# Tuning a minibinder against an E. coli epimerase

The surface this binder covers on Escherichia coli dTDP-4-dehydrorhamnose 3,5-epimerase is a patchwork of helices, loops and a little strand, where charged side chains lie beside a phenylalanine and several leucines. The binder is a helical miniprotein of 69 residues.

Target sequence: MNVIRTEIEDVLILEPRVFGDDRGFFYESFNQSAFEHILGYPVSFVQDNHSRSSKNVLRGLHFQRGEYAQDKLVRCTHGAVFDVAVDIRPNSVSFGKWVGVLLSADNKQQLWIPKGFAHGFLVLSDIAEFQYKTTNYYHPESDCGICWNDERIAIDWPQTSGLILSPKDERLFTLDELIRLKLIA

Starting binder sequence: QSSSENEKKIQKTVRLYKAYVEVKKKNGGKDSKKSEKLLQTFRKALSKALETITKEEAKELLKKLEKYN

Structure prediction before any mutation:
Amino acid sequence: MNVIRTEIEDVLILEPRVFGDDRGFFYESFNQSAFEHILGYPVSFVQDNHSRSSKNVLRGLHFQRGEYAQDKLVRCTHGAVFDVAVDIRPNSVSFGKWVGVLLSADNKQQLWIPKGFAHGFLVLSDIAEFQYKTTNYYHPESDCGICWNDERIAIDWPQTSGLILSPKDERLFTLDELIRLKLIA
Amino acid sequence: QSSSENEKKIQKTVRLYKAYVEVKKKNGGKDSKKSEKLLQTFRKALSKALETITKEEAKELLKKLEKYN
């Protein structure tokens, strides 16, 4: 397992060791002991999620508040997505900064997204299947989001036209609005 | 959901925020256990409202809440 650091220290790219021959490939997509060794602290994943989405679907930017906050280990198992983590930890030196990573079935890379980050992705391929582990259960009353095109965060999405969002994601507030509503900080 | 149900959710959310701000003012502008509980209840109501209200209703809700800041 190779570890690639991002511009935000606590956000890590994980690259598995892949074994392959003429029949296909094998890799450990998750190993608890190896993962905790990389992080240097224990992690308990309690829920796995799987989605399938078409080209130009954008999901995010999502987080859960308070005691229901989630760490996420995310990967793309079919196709490709542009995956984004936004730092919203109140006292972070990188508050409002973001990391964007290409995750694909081909590169098999995974992104570690700690608690206190908002998460989203844009589907680049015709179909993408996205899988992730979380350290806390889905809690709809704690579920929040930041609009995908927030001008303070200023994510450099690979495209911004023809996007397909859920009605809920279309209604999300800006970062500054969420701060004023006491939903961040 | 009907616009009447959305309006009820909006009104509840605004009432809870107003109550939070008033309790905080009575405590010298600082949070207390009571104001923190109200803030949590407000956040739950807001999250439920945001599941169903329109984009236009969400902007109006924000304007109403900002009156109490």

All structures and changes in binding described here are computed, not measured. Every substitution is in the binder, and each trial is made from, and compared with, the best design so far.

## Trial 1

Problem: Binder Glu51 grazes target Arg171, while Leu62 in helix 3 rests against target Glu177 and Leu181. What does E51Y/L62H do?

Solution: Predicted affinity falls, and the starting design stays. The variant cannot be placed reliably, so its contacts are unknown. A polar histidine may suit Leu181 poorly, but either substitution could be responsible.

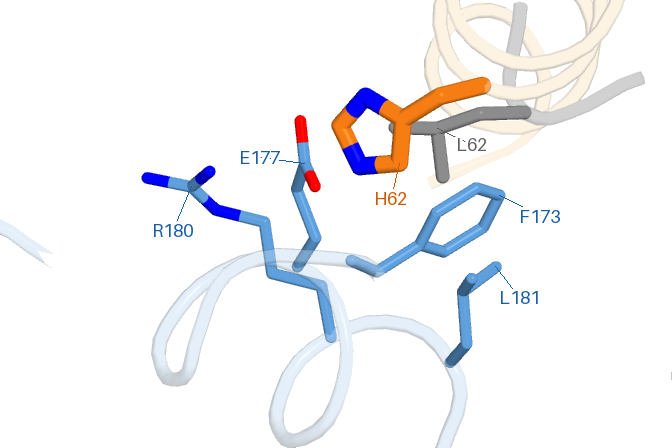
L62H near Phe173, Glu177, Arg180 and Leu181, with the old side chain gray, the new one orange and target residues blue. Here and below, any dashes link polar atoms that lie close in one sampled model; some don't hold up in repeat predictions, and the text doesn't count them.

## Trial 2

Problem: E51V alone removes the helix 2 carboxylate that grazes target Arg171. How does the complex respond?

Solution: Predicted binding is about the same, and the substitution is not kept. Val51 makes a backbone hydrogen bond to Arg171, which needs no particular side chain. The glutamate apparently contributes little.

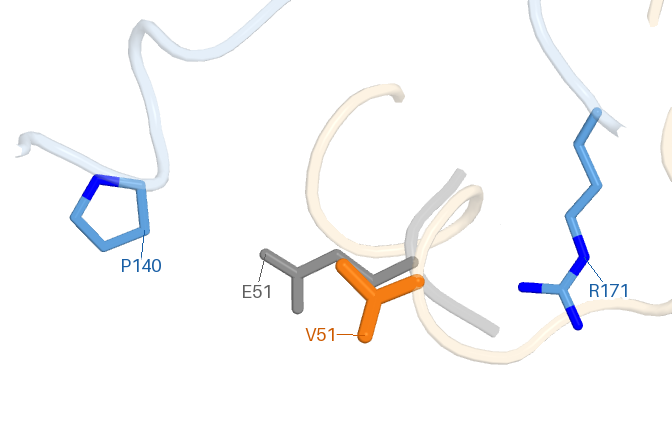
E51V beside target Pro140 and Arg171.

## Trial 3

Problem: Binder Leu50 in helix 2 lies against target Phe173, and loop residue Thr54 brushes target Arg171. What follows from L50G/T54E?

Solution: The pair is predicted to destabilize the complex and is dropped. No dependable binding arrangement emerges. Glycine probably gives up the packing on Phe173 and may loosen the helix, though its effect is not isolated.

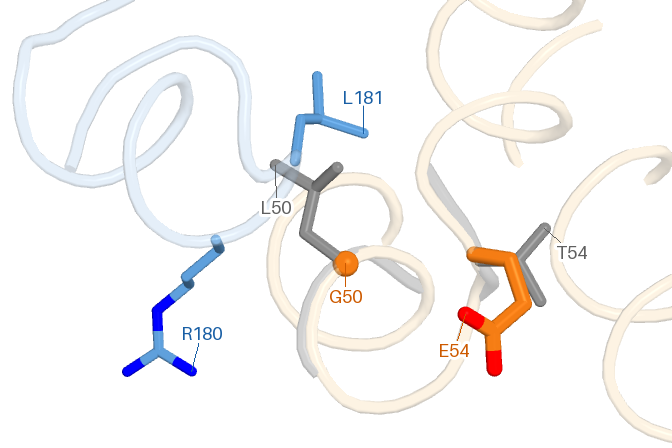
L50G/T54E with target Arg180 and Leu181, the old binder overlaid on the new pose.

## Trial 4

Problem: Binder Leu50 and Ala58 both touch target Phe173, while Thr52 just reaches target Arg171. How does L50M/T52H/A58S fare?

Solution: Predicted affinity holds roughly steady, so nothing is carried forward. Met50 contacts both Arg171 and Phe173 and adds a backbone hydrogen bond to Arg171. His52 stays marginal, and Ser58 only skims the target. A gain at position 50 may be offset by weaker packing at 58.

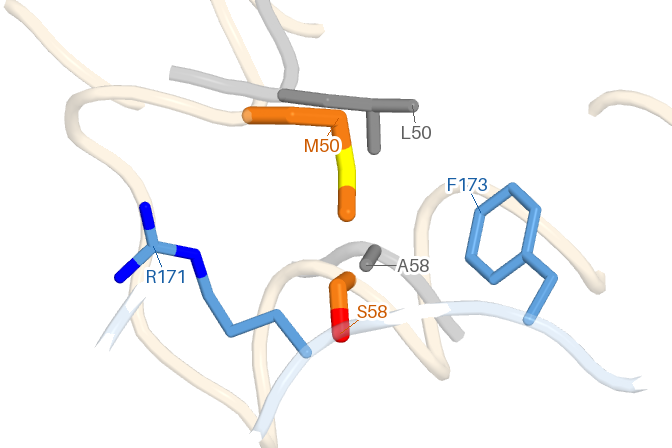
L50M/A58S beside target Arg171 and Phe173.

## Trial 5

Problem: L50M/E51Q changes neighbors in helix 2, the leucine on target Phe173 and the glutamate at the edge of target Arg171. What happens?

Solution: The variant is predicted to bind better and becomes the best design so far. Met50 again spans Arg171 and Phe173. Gln51 hydrogen bonds to target Asp143, leans on target Lys168 and makes a backbone hydrogen bond to Arg171. An amide can donate a hydrogen bond to an aspartate that glutamate would repel, a plausible advantage, although neither substitution is tested alone.

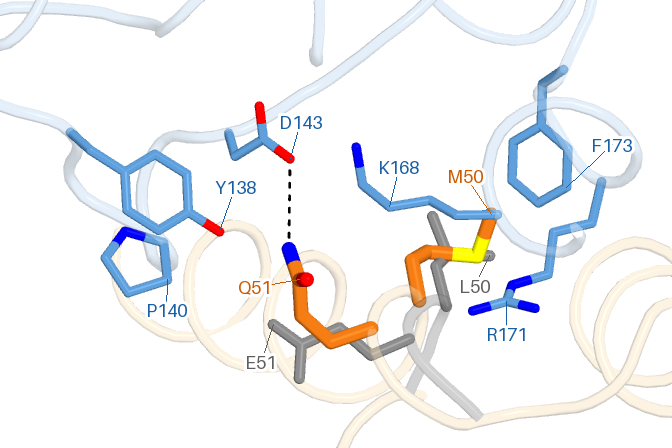
L50M/E51Q among target Tyr138, Pro140, Asp143, Lys168, Arg171 and Phe173.

## Trial 6

Problem: Binder Leu39 touches target Lys182. Binder Arg43 hydrogen bonds to that lysine's backbone and lies against target Leu183 and the like-charged Arg65, while Thr54 brushes target Arg171. What does L39W/R43G/T54E do?

Solution: Predicted affinity falls slightly, and the set is discarded. Trp39 takes over the contacts with Leu183 and the Lys182 backbone, Gly43 keeps only a backbone hydrogen bond to Arg65, and Glu54 remains peripheral. Packing lost elsewhere, including binder Leu46 on Leu183, may explain the small cost.

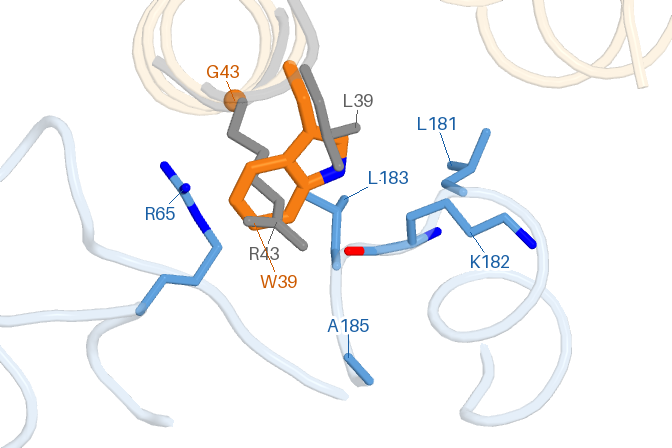
L39W/R43G near target Arg65, Leu181, Lys182 and Leu183.

## Trial 7

Problem: In helix 2, Lys44 rests on target Glu141, and Gln51 engages target Asp143, Lys168 and Arg171. What is the effect of K44Y/Q51V?

Solution: This variant is expected to be a weaker binder and is set aside. Tyr44 still touches Glu141, but Val51 retains only the backbone bond to Arg171. Losing the hydrogen bond to Asp143, the positive charge near Glu141, or both could account for it.

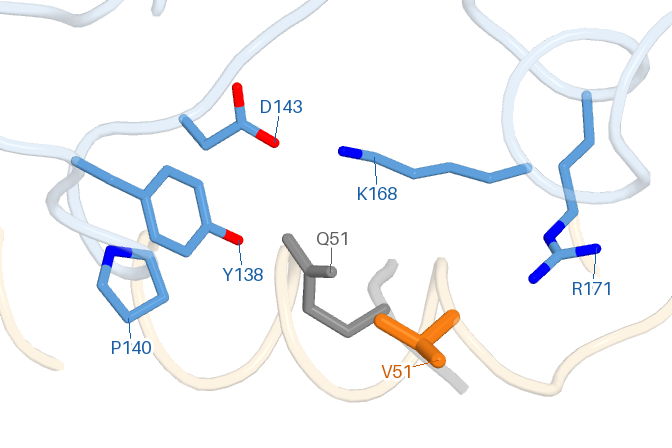
Q51V among target Tyr138, Pro140, Asp143, Lys168 and Arg171.

## Trial 8

Problem: Tyr20 in helix 1 scarcely reaches target Lys182, and binder Gln51 hydrogen bonds to target Asp143. How does Y20Q/Q51K compare?

Solution: It is predicted to bind worse, so both residues stay as they were. Gln20 remains marginal. Lys51 settles against target Pro140 and keeps the backbone bond to target Arg171, but does not pair with Asp143. Its charge may sit poorly near the target's Lys168 and Arg171, though Y20Q could contribute too.

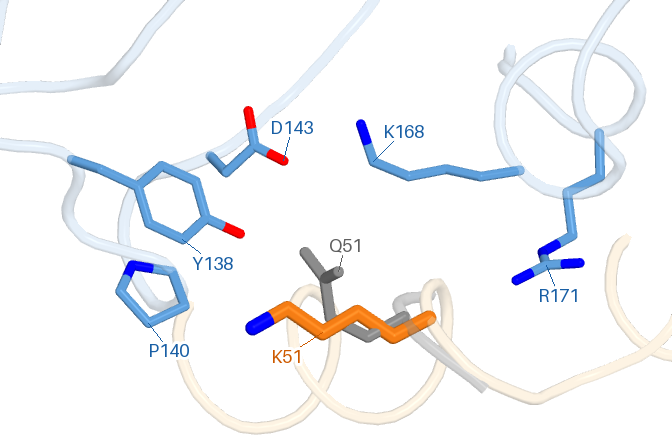
Q51K among target Tyr138, Pro140, Asp143, Lys168 and Arg171.

## Trial 9

Problem: Binder Lys44 lies against target Glu141. Does K44R, which preserves the charge, change anything?

Solution: Predicted affinity is essentially unchanged, and lysine stays. Arg44 forms a salt bridge with Glu141, while binder Gln51 loses its packing on target Lys168. An added ion pair may bring little when its partners must shed water to form it.

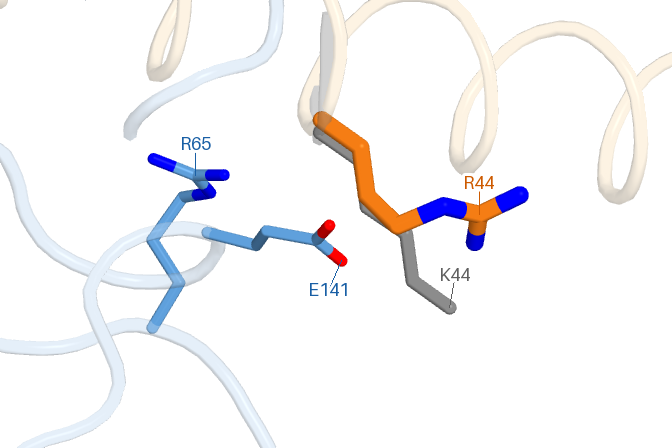
K44R beside target Arg65 and Glu141.

## Trial 10

Problem: One helical turn along, binder Lys48 touches target Glu141 and forms a salt bridge with it. What about K48R?

Solution: The substitution is predicted to stabilize the complex and is carried forward. Arg48 makes the same kinds of contact, and binder Gln51 again leaves target Lys168, so the contacts do not explain the gain. The broad guanidinium group may meet the carboxylate with better geometry from this position.

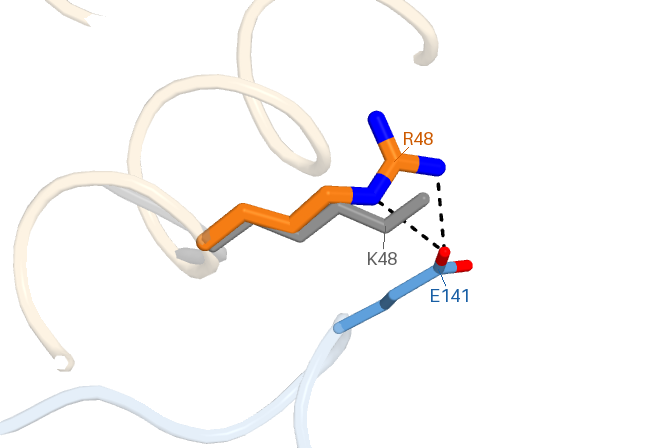
K48R beside target Glu141.

## Trial 11

Problem: Binder Lys44 and Ser47 touch target Glu141, and the serine hydrogen bonds to the target backbone at Glu141 and Asp143. Glu66 in helix 3 pairs with target Arg180. What does K44Y/S47H/E66R do?

Solution: Predicted affinity falls sharply, and all three are rejected. Tyr44 stays on Glu141. His47 trades the serine's hydrogen bonds for one to the backbone of target Pro140, and Arg66 pairs with target Glu177 but sits near the positive Arg180. Crowding at 47 and repulsion at 66 are plausible causes that cannot be separated here.

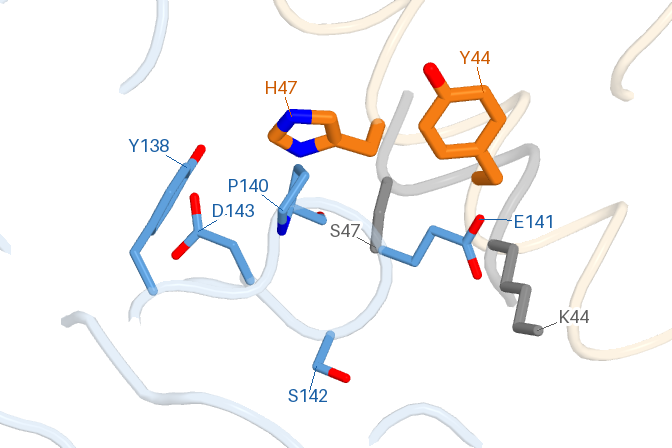
K44Y/S47H near target Tyr138, Pro140, Glu141, Ser142 and Asp143.

## Trial 12

Problem: Binder Met50 lies across target Arg171 and Phe173. How does M50W affect the complex?

Solution: The result is expected to be a far weaker binder, so methionine stays. Trp50 reaches further, adding target Lys168 and Leu172. However, binder Tyr17 leaves target Leu181, Lys44 leaves target Glu141, and Ser47 loses its bond to the backbone of target Asp143. The rigid indole probably shifts the binder at the expense of contacts elsewhere.

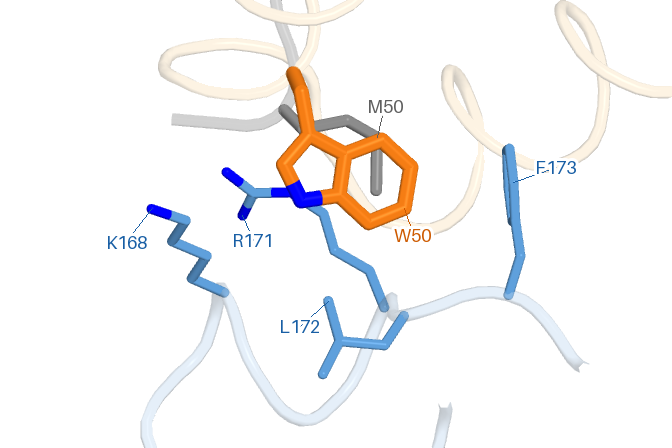
M50W among target Lys168, Arg171, Leu172 and Phe173.

## Trial 13

Problem: Binder Leu39 rests on target Lys182, and Lys55 in helix 3 lies against target Glu170 and Arg171. What follows from L39Q/K55E?

Solution: The pair is predicted to destabilize the complex greatly and is not kept. The modelled placement is too uncertain to give contacts. Glu55 may be repelled by Glu170, and Gln39 may pack less well than leucine.

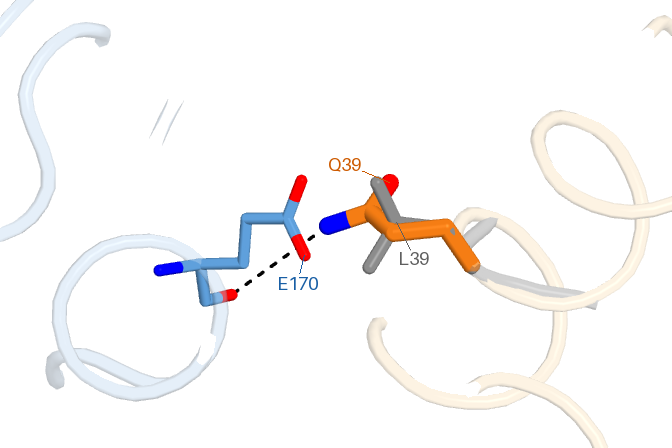
L39Q with target Glu170, the old binder overlaid on the new pose.

## Trial 14

Problem: Binder Arg43 contacts target Arg65, Lys182 and Leu183. Binder Leu46 also touches Leu183, and Glu66 forms a salt bridge with target Arg180. How does R43G/L46Y/E66M fare?

Solution: Predicted affinity rises greatly, making this the best design so far. Gly43 makes a backbone hydrogen bond to Arg65, Tyr46 spans target Phe173 and Leu183, and Met66 lies along target Glu177, Arg180 and Leu181. Binder Tyr20 and Phe42 gain packing on Lys182 and Leu183, respectively. Broader nonpolar contact and less repulsion from Arg65 probably combine. No single substitution can take the credit, and R43G also appears in the slightly unfavorable trial 6.

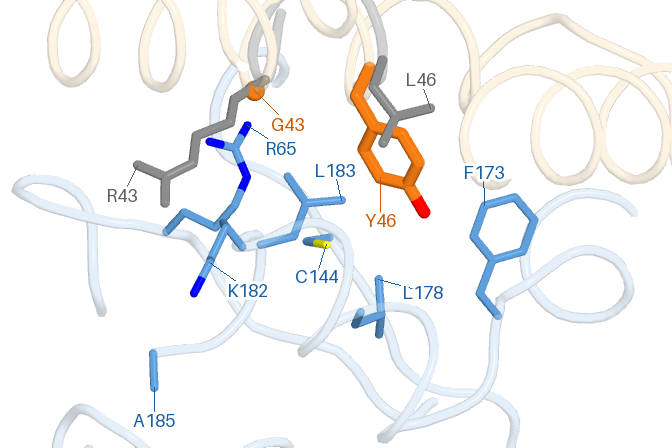
R43G/L46Y among target Arg65, Cys144, Phe173, Leu178, Lys182 and Leu183.

## Trial 15

Problem: Binder Lys63 in helix 3 has no lasting contact with the target. What does K63R do?

Solution: The variant is predicted to bind about as well and is not adopted. Arg63 finds no consistent partner either, which probably explains why the exchange matters little.

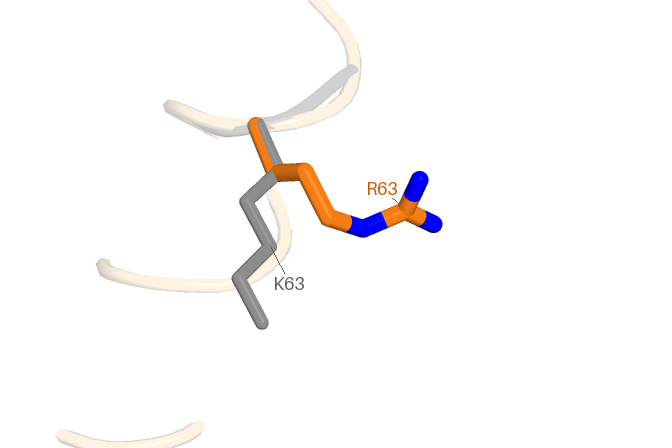
K63R, with no target residue near enough to draw.

## Trial 16

Problem: Binder Lys24 in helix 1 sits near the like-charged target Lys182. What comes of reversing its charge with K24E?

Solution: Predicted affinity hardly moves, and lysine is retained. The like-charge pairing disappears, but Glu24 forms no stable contact. The original repulsion is presumably weak.

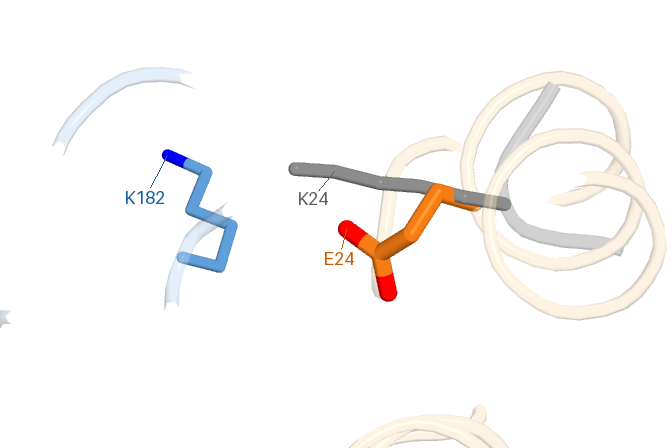
K24E near target Lys182.

## The resulting design

The best design overall comes from trial 14 and carries R43G/L46Y/K48R/L50M/E51Q/E66M. It is predicted to bind far better than the start, with a confidently modelled interface.

Final sequence: QSSSENEKKIQKTVRLYKAYVEVKKKNGGKDSKKSEKLLQTFGKAYSRAMQTITKEEAKELLKKLMKYN

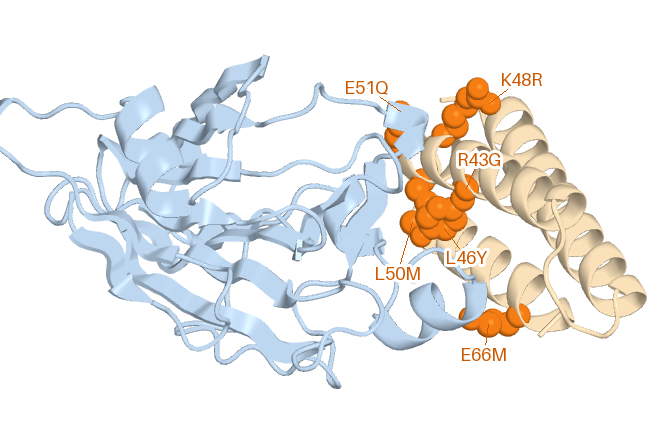
The whole final complex, with the target pale blue, the binder pale orange and side chains that differ from the start as orange spheres.

## What this target wants from a binder

The predictions favor an interface carried by helices 2 and 3, with nonpolar coverage of target Phe173, Leu181 and Leu183. On the binder, this means a flexible methionine at 50 and the combination of Gly43, aromatic Tyr46 and Met66, supported by Tyr17, Phe42, Leu62 and Leu65.

Along the target's acidic stretch around Glu141 and Asp143, they favor arginine at binder position 48, a small hydrogen-bonding serine at 47 and a neutral amide at 51. In the final complex, Gln51 bonds to the backbone of target Pro140, while binder Lys55 pairs with target Glu170.

The clearest thing to avoid is tryptophan at 50. Glycine at 50, histidine at 47 or 62, lysine at 51, glutamine at 39, glutamate at 55, tyrosine at 44 and arginine at 66 are also suspect, though each is tested only in combination. Added contacts appear to raise predicted affinity only when the rest of the interface stays seated.